# Substitutions in an antibody Fv modelled against an iron-sulfur cluster assembly accessory protein

The binder covers a surface formed by two segments of an iron-sulfur cluster assembly accessory protein from Thiotrichales. One runs from a helix through a loop into a strand, and the other is a largely hydrophobic strand leading into an acidic loop. All structures and binding outcomes here are computed predictions, and none has been measured.

Target sequence: MITVTPQAATQIRTASVQGNAIGLPLRIAIQQKPDGGLHYLMGFDDQQKDGDSTVETEGVTLVVDAASQPLAQGMSLDFVELEGKMEFIFINPNDPNYRAPQV

Starting Fv: VH: QVQLVQSGAEVKKPGSSVKVSCKASGGSSKLKFVHWVRQAPGQGLEWMGEINIIVDRTDYNQRFKGRVTITADESTSTAYMELSSLRSEDTAVYYCARRRVRFGTYFFDIWGQGTLVTVSS VL: DIVMTQTPLSLSVTPGQPASISCRSSQSLVNGFGINALHWYLQKPGQSPQLLIYEVSNRASGVPDRFSGSGSGTDFTLKISRVEAEDVGVYYCMQSVQSPLTFGQGTKLEIK

A model of the two together, with the target as the first chain:
């Protein structure tokens, strides 16, 4: 199950207005890199594909293609400041470069 | 394969209205975003407006504000454009186009065949 | 409104020779996602427009690889490496950065 923080959901909604895509789901695709890490793609998409998984959460709709679903299990999408810029980040236990937050 | 099939050519008098239909057929795609573009004889392309069918929102080129109404019927996969208070300079071919959205931008991937509207007395 | 200016407005080309069409915008076509929202359409004689290239350089399905696009910001180019008879028609650039959507004036391509 993918989760989305309130900050990320707000930015997704803002992005849908700016991109003239209100009402469309945000597609997330995950590709395995040659080094074994994960590459993340996201963008609004007006086509449904066979085997897609749809998640409605925090007032946004996400779509994950069939090949990406095993890699997206338990992943969280956040929108945070990194090095002076606001960026989307993927917090993903399935990523070999993932490190759990210190408590 | 999706096609957009428009209603037939029309001859209208000045001051009247015209309503052009645009029906999606073939394939499994539902209409989500439809744009209308016109082309006067020997001229270029002019964007008239759009409808976002998902959230029932329209946006019109201010040049046509007050004269253009764009609607849709989801059950028949049909969009409509109505132009009122017709003038001779509204003589043009009117196209509908399906919007394709990709990664925060969009373009028209499928166009209707066009509908000639002639305004003459 | 974003003004789109195409040059040349008319082009007469010997078959097998290259062709190049310029599209210039009055302001940047880079949107809030960092994408150049510039697209090319071809209107063949007696037909409706058809998508040729989207997002500057991506060919639409079925478009031959002799068509290529390049550019960024305000300056964009469509190239045909070897013009064929089926390429005749009017080429339009279009921006989808902001409403109203606007097209260039068109470039008519003819065979010499």
């Amino acid at each position: 199950m993918i989760t989305v923080t309130p900050q990320a959901a707000t930015q997704i909604r803002t992005a849908s207005v700016q991109g003239n895509a209100i009402g469309l789901p945000l597609r997330i695709a995950i590709q395995q890199k040659p080094d074994g890490g994960l590459h993340y793609l996201m963008g609004f998409d007006d086509q449904q594909k066979d085997g897609d998984s749809t998640v409605e959460t925090e007032g946004v709709t996400l779509v994950v293609d069939a090949a990406s679903q095993p890699l997206a299990q338990g992943m969280s999408l956040d929108f945070v400041e990194l090095e002076g810029k606001m960026e989307f980040i993927f917090i993903n236990p399935n990523d070999p470069n993932y490190r759990a937050p210190q408590v | 394969q999706v096609q957009l099939v428009q209603s037939g050519a029309e001859v209208k008098k000045p001051g009247s209205s015209v309503k052009v239909s645009c029906k999606a057929s073939g394939g499994s795609s539902k209409l989500k975003f439809v744009h209308w573009v016109r082309q006067a004889p020997g001229q270029g392309l002019e964007w008239m407006g759009e409808i976002n069918i998902i959230v029932d929102r329209t946006d019109y080129n201010q040049r046509f504000k007050g004269r253009v109404t764009i609607t849709a019927d989801e059950s028949t996969s049909t969009a409509y454009m109505e132009l009122s208070s017709l003038r001779s300079e509204d003589t043009a071919v009117y196209y509908c186009a399906r919007r394709r959205v990709r990664f925060g931008t969009y373009f028209f991937d499928i166009w209707g065949q066009g509908t000639l509207v002639t305004v003459s007395s | 409104d974003i003004v789109m200016t195409q040059t040349p407005l008319s082009l007469s080309v010997t078959p097998g020779q290259p062709a190049s069409i310029s599209c210039r915008s009055s302001q940047s076509l880079v949107n809030g996602f960092g994408i150049n929202a510039l697209h090319w359409y071809l209107q063949k004689p007696g037909q409706s427009p058809q998508l040729l290239i989207y997002e500057v350089s991506n060919r639409a399905s079925g478009v031959p690889d002799r068509f290529s696009g390049s550019g960024s910001g305000t300056d964009f180019t469509l190239k045909i490496s070897r013009v064929e008879a089926e390429d005749v028609g009017v080429y339009y650039c279009m921006q989808s950065v902001q409403s109203p959507l606007t097209f260039g004036q068109g470039t008519k391509l003819e065979i010499k």

Residues are numbered sequentially along each chain, without an antibody numbering scheme. Each variant is made from and compared with the current lead, initially the starting Fv.

## Heavy-chain F33W and R99V

With heavy-chain F33W and R99V, the Fv is predicted to bind the target far less readily. In the current lead, heavy-chain Phe33 rests against target Leu24, while heavy-chain Arg99 hydrogen-bonds to the side chain and backbone of target Asn20. The variant cannot be placed reliably on the target, so its contacts are unknown and neither substitution can be blamed alone. Both are dropped.

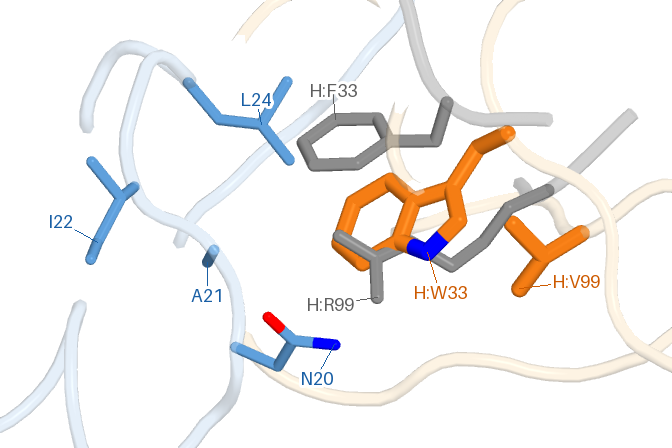
Heavy-chain F33W and R99V near target Asn20 and Leu24, with old side chains in gray, new ones in orange and target residues in blue. Throughout, dashed lines are the polar contacts of just the one model drawn; some don't hold up in repeat predictions, and the text doesn't count them.

## Heavy-chain V55I

Versus the current lead, the heavy-chain V55I variant is expected to be the weaker binder. Valine here touches target Ile22. The larger isoleucine may crowd that contact, but there is no dependable model of the complex to confirm this. Valine stays.

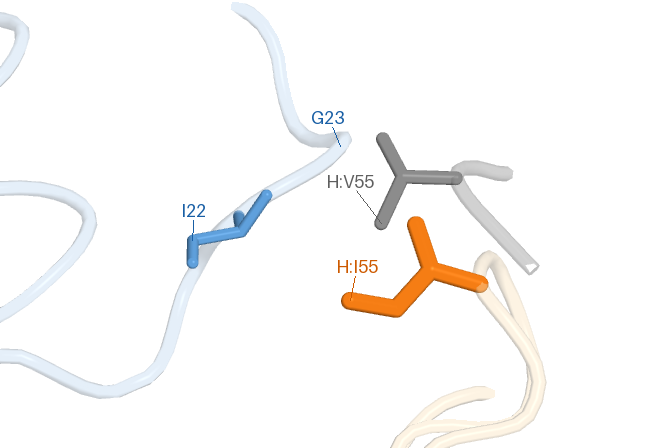
Heavy-chain V55I beside target Ile22 and Gly23.

## Heavy-chain V101F

The heavy-chain V101F variant shows essentially unchanged predicted binding. Like valine, phenylalanine contacts target Leu24, Phe44 and Asp46 and keeps a backbone hydrogen bond to Asp46. It also reaches target Ala21 and Asp45. Changes elsewhere, including a lost hydrogen bond between heavy-chain Tyr106 and target Asn20, may offset the added packing. Valine is retained.

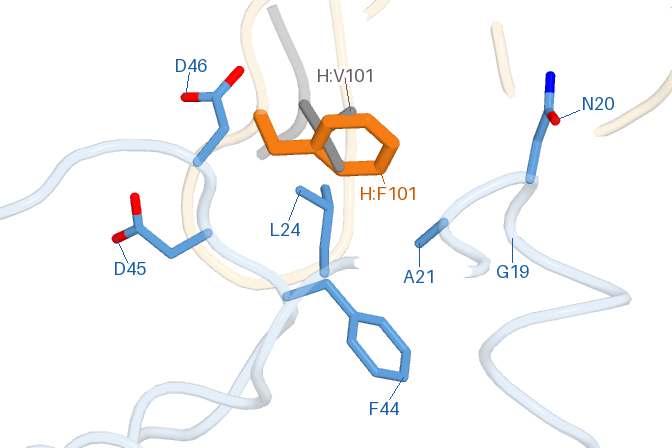
Heavy-chain V101F among target Ala21, Leu24, Phe44, Asp45 and Asp46.

## Heavy-chain K32H

With heavy-chain K32H, the Fv is predicted to bind much as before. Lysine donates a hydrogen bond to the backbone of target Asp46, whereas histidine only grazes that residue, suggesting that the bond contributes little. The current lead is unchanged.

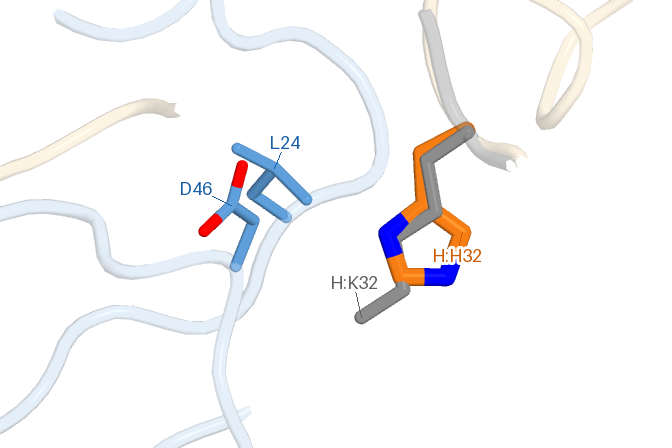
Heavy-chain K32H near target Leu24 and Asp46.

## Light-chain G32I and I35H

Against the current lead, the variant with light-chain G32I and I35H is predicted to be the stronger binder. Neither original residue has a persistent target contact. Light-chain Ile32 now lies against Ala15 in the target helix, and light-chain His35 brushes target Leu41 and Met42.

Contacts also shift elsewhere. Heavy-chain Arg57 meets target Ile22, while target Asp46 gains a backbone-to-backbone hydrogen bond with heavy-chain Val101 and a salt bridge with heavy-chain Arg102, but loses its bond to heavy-chain Lys32. Both the added nonpolar contact and this wider adjustment may help, and the substitutions cannot be credited separately. This variant becomes the current lead.

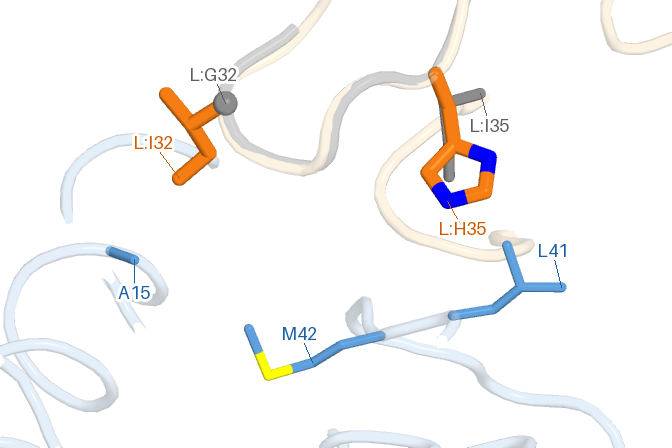
Light-chain G32I and I35H near target Ala15, Leu41 and Met42, with the old binder superimposed on the new pose.

## Heavy-chain R99G

The heavy-chain R99G variant shows improved predicted binding. Arginine's hydrogen bond to the backbone of target Asn20 disappears, and glycine makes only marginal contact with target Asp46. However, heavy-chain Asn52 now bonds to the Asn20 backbone, and heavy-chain Lys32 recovers its bond to Asp46. Removing the side chain may give the binder's loops room or flexibility to settle against the target. Glycine is carried forward.

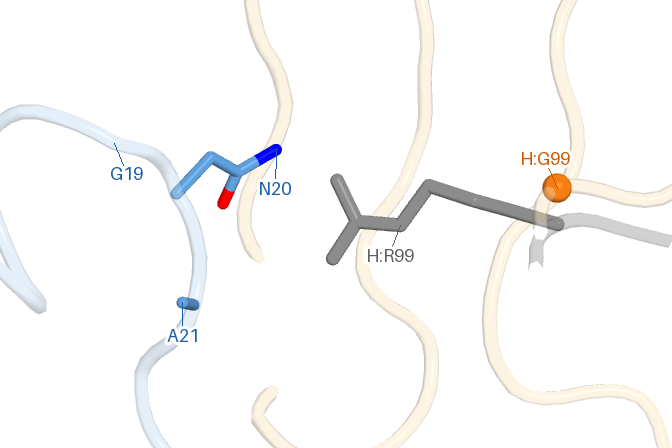
Heavy-chain R99G near target Gly19, Asn20 and Ala21.

## Heavy-chain F103D

With heavy-chain F103D, the Fv is expected to bind less readily. The phenylalanine lies across target Arg27, Leu41, Met42 and Gly43. Aspartate preserves only the backbone hydrogen bond to target Phe44, and its charge is probably costly to accommodate beside this largely nonpolar strand. Phenylalanine stays.

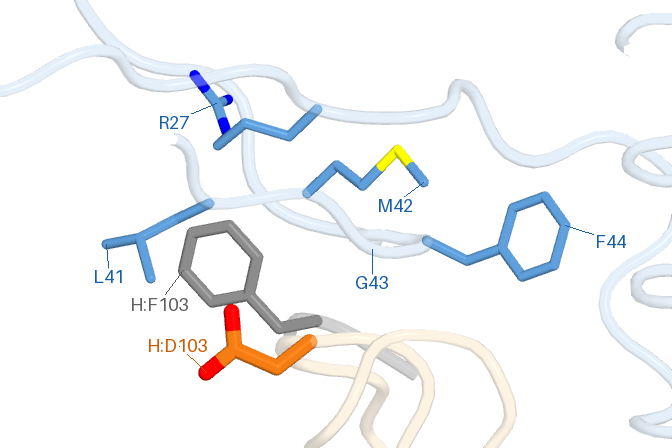
Heavy-chain F103D beside target Arg27 and Leu41 through Phe44.

## Heavy-chain N52Y

Relative to the current lead, the heavy-chain N52Y variant is predicted to be a much weaker binder. Asparagine hydrogen-bonds to the backbones of target Asn20 and Ile22. Tyrosine keeps the Ile22 bond and spreads over target Asn20, Ala21, Ile22 and Leu24, but heavy-chain Ile54 and Val55 lose their respective contacts with target Gly23 and Ile22. The bulky ring appears to displace its neighbours from the target loop, and it is not adopted.

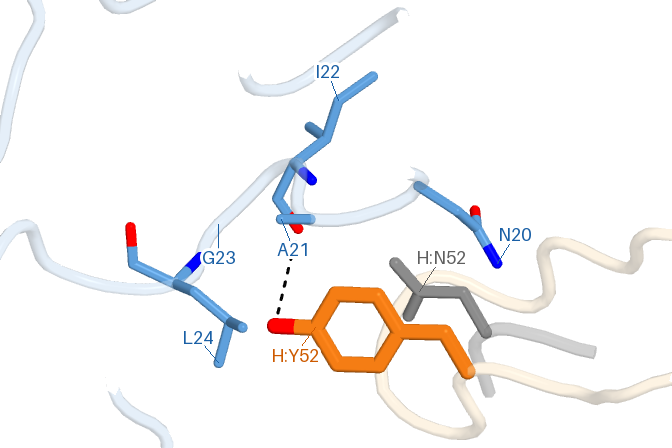
Heavy-chain N52Y against target Asn20 through Leu24.

## Heavy-chain R102Q

The heavy-chain R102Q variant shows about the same computed binding. In the current lead, this arginine only skims target Phe44, Asp45 and Gln47, and its earlier salt bridge is no longer evident. Glutamine similarly skims Phe44 and Asp45, so the positive charge seems dispensable. The current lead keeps arginine.

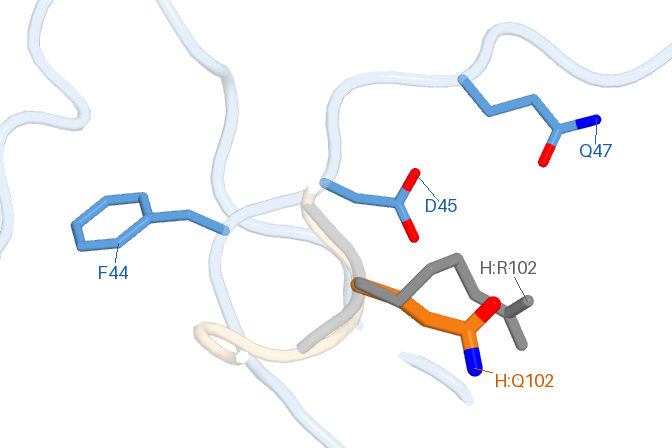
Heavy-chain R102Q near target Phe44, Asp45 and Gln47.

## Heavy-chain F103V

Carrying heavy-chain F103V, the Fv is predicted to bind less readily. Valine retains the contacts with target Leu41 and Met42 and the backbone bond to Phe44, but no longer reaches Arg27 or Gly43. Nonpolar character alone thus seems insufficient, and a short, beta-branched side chain may fit this site poorly. The substitution is dropped.

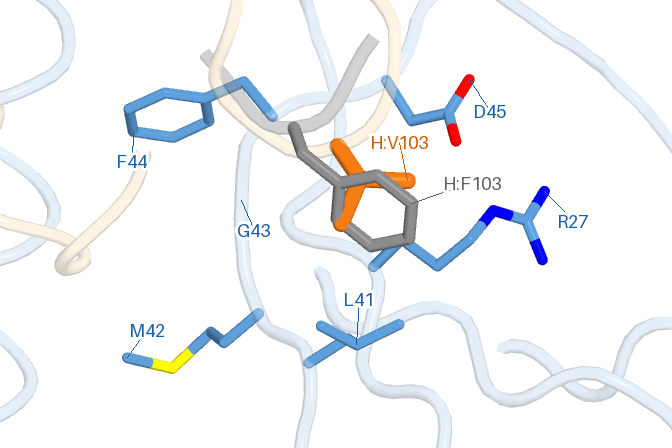
Heavy-chain F103V beside target Arg27 and Leu41 through Asp45.

## Heavy-chain R102E and light-chain F33D

Versus the current lead, the variant with heavy-chain R102E and light-chain F33D is expected to be the weaker binder by a wide margin. Light-chain Phe33 covers target Leu26, Met42, Gly43 and Phe44, of which aspartate contacts only Gly43. Heavy-chain Glu102 remains peripheral, near target Phe44 and Asp45, while heavy-chain Val101 loses its packing against target Asp46.

Removing an aromatic ring from a hydrophobic patch is a plausible cause, as is placing a negative charge near the target's acidic loop. This variant does not distinguish them, and neither substitution is kept.

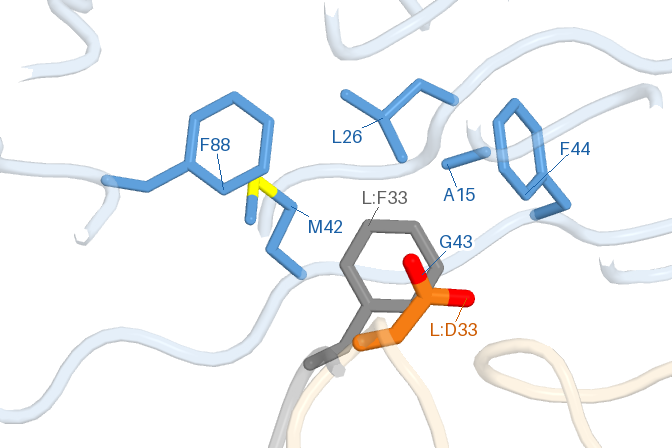
Light-chain F33D among target Leu26, Met42, Gly43 and Phe44.

## Heavy-chain F103L and Y106V

The variant with heavy-chain F103L and Y106V shows roughly unchanged predicted binding. Leucine keeps the backbone bond to target Phe44 but lacks the ring's packing, and valine gives up tyrosine's hydrogen bond to the backbone of target Gly19. The contacts do not explain why these losses are tolerated. Leucine may suit the site better than valine or aspartate, or the two substitutions may offset each other. The current lead stands.

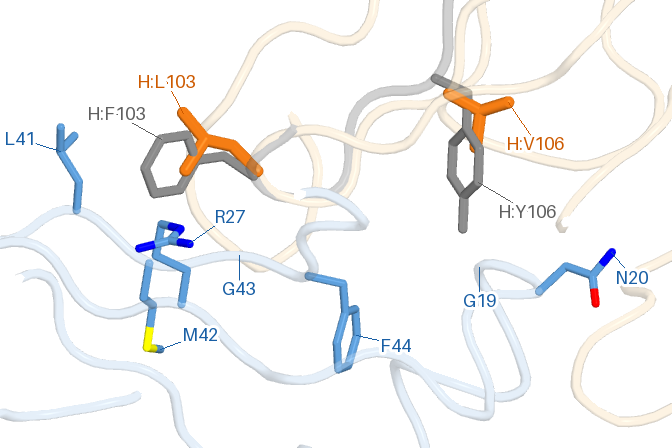
Heavy-chain F103L and Y106V with target Gly19, Asn20, Arg27 and Leu41 through Phe44.

## Heavy-chain Y106H

With heavy-chain Y106H, the Fv is predicted to bind more readily. Histidine preserves the hydrogen bond to the backbone of target Gly19 and adds packing against target Asn20. That asparagine gains a hydrogen bond with heavy-chain Asp59 while losing its backbone bond to heavy-chain Asn52, and heavy-chain Arg100 settles against target Asp46. The smaller polar ring probably fits better where the target helix ends. Histidine joins the current lead.

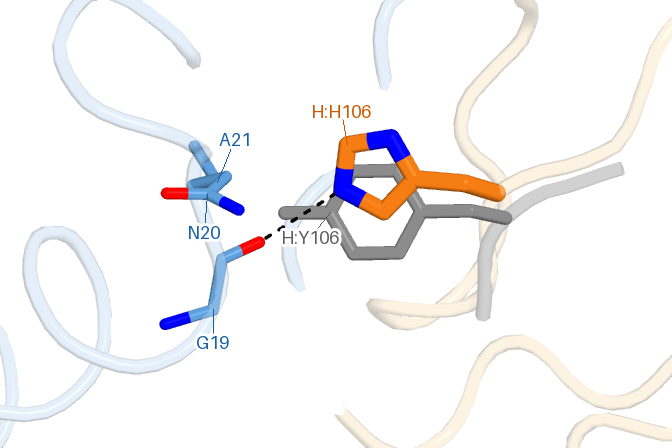
Heavy-chain Y106H beside target Gly19, Asn20 and Ala21.

## Heavy-chain R102H

Compared with the current lead, the heavy-chain R102H variant is modelled as an about equally good binder. Arginine and histidine both make only glancing contact with target Phe44 and Asp45, consistent with a position at the edge of the interface. Arginine is retained.

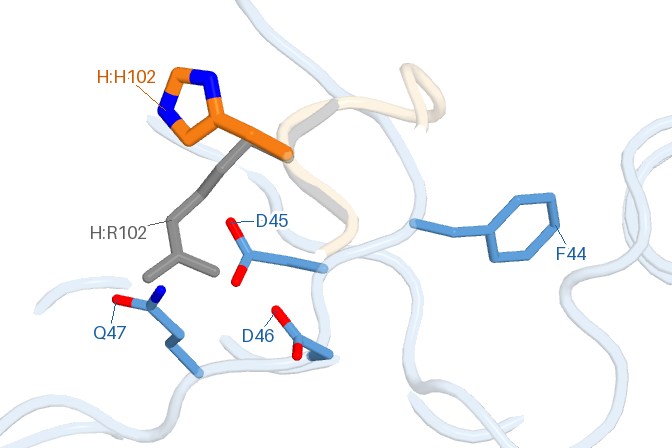
Heavy-chain R102H near target Phe44 through Gln47.

## Heavy-chain N52S

The heavy-chain N52S variant shows little change in predicted binding. Serine loses asparagine's hydrogen bond to the backbone of target Ile22 and makes no lasting contact of its own. A new bond from heavy-chain His106 to the backbone of target Asn20 may compensate, and serine is presumably too small to displace its neighbours. Asparagine stays.

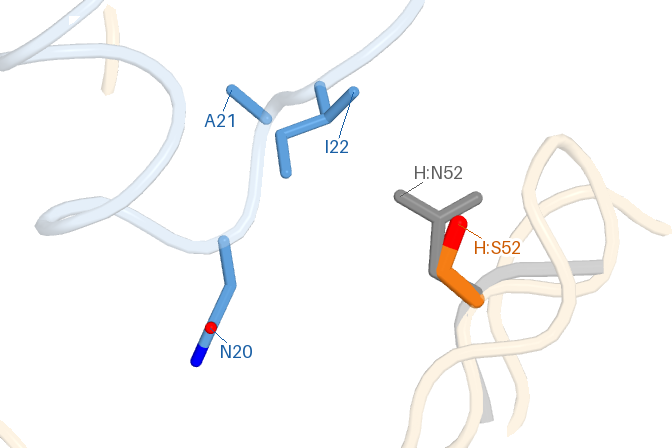
Heavy-chain N52S near target Asn20, Ala21 and Ile22.

## The combined substitutions

The highest-ranked design carries light-chain G32I and I35H together with heavy-chain R99G and Y106H. Its predicted binding is far better than that of the starting Fv, and its interface is modelled with confidence.

Final Fv: VH: QVQLVQSGAEVKKPGSSVKVSCKASGGSSKLKFVHWVRQAPGQGLEWMGEINIIVDRTDYNQRFKGRVTITADESTSTAYMELSSLRSEDTAVYYCARGRVRFGTHFFDIWGQGTLVTVSS VL: DIVMTQTPLSLSVTPGQPASISCRSSQSLVNIFGHNALHWYLQKPGQSPQLLIYEVSNRASGVPDRFSGSGSGTDFTLKISRVEAEDVGVYYCMQSVQSPLTFGQGTKLEIK

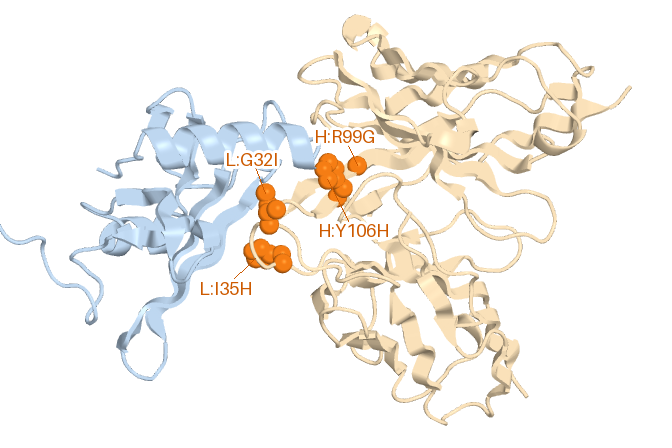
The whole final complex, with the target in pale blue, the binder in pale orange and side chains that differ from the start as orange spheres.

## What the predictions favor for this target

Along the target's Leu41 to Phe44 strand, the predictions favor backbone pairing flanked by sizeable nonpolar side chains. Heavy-chain Phe103 and Gly104 hydrogen-bond to the backbone of target Phe44, while heavy-chain Val101 and Phe103 and light-chain Phe33 cover the surrounding surface. Light-chain Ile32 and His35 are favored as a pair. In the final model, the first meets target Ala15, and the second contacts target Leu41 and bonds to the Met42 backbone.

Around target Gly19 to Leu24, compact residues are preferred: glycine at heavy-chain 99, histidine at 106, asparagine or serine at 52 and valine at 55. Heavy-chain Glu50 and Asp59 provide hydrogen-bond partners for target Asn20, and heavy-chain Phe33 and Ile54 cover target Leu24. At the acidic loop, heavy-chain Arg100 supplies the salt bridge to target Asp46, although no variant tests it, while heavy-chain 102 accepts arginine, glutamine or histidine.

The predictions disfavor added bulk at heavy-chain 52 or 55 and aspartate or valine at heavy-chain 103. They also argue against heavy-chain F33W with R99V, and against heavy-chain R102E with light-chain F33D, each assessed only as a pair. Extra contacts at a single position do not ensure better predicted binding, so a side chain is best judged together with its effect on its neighbours.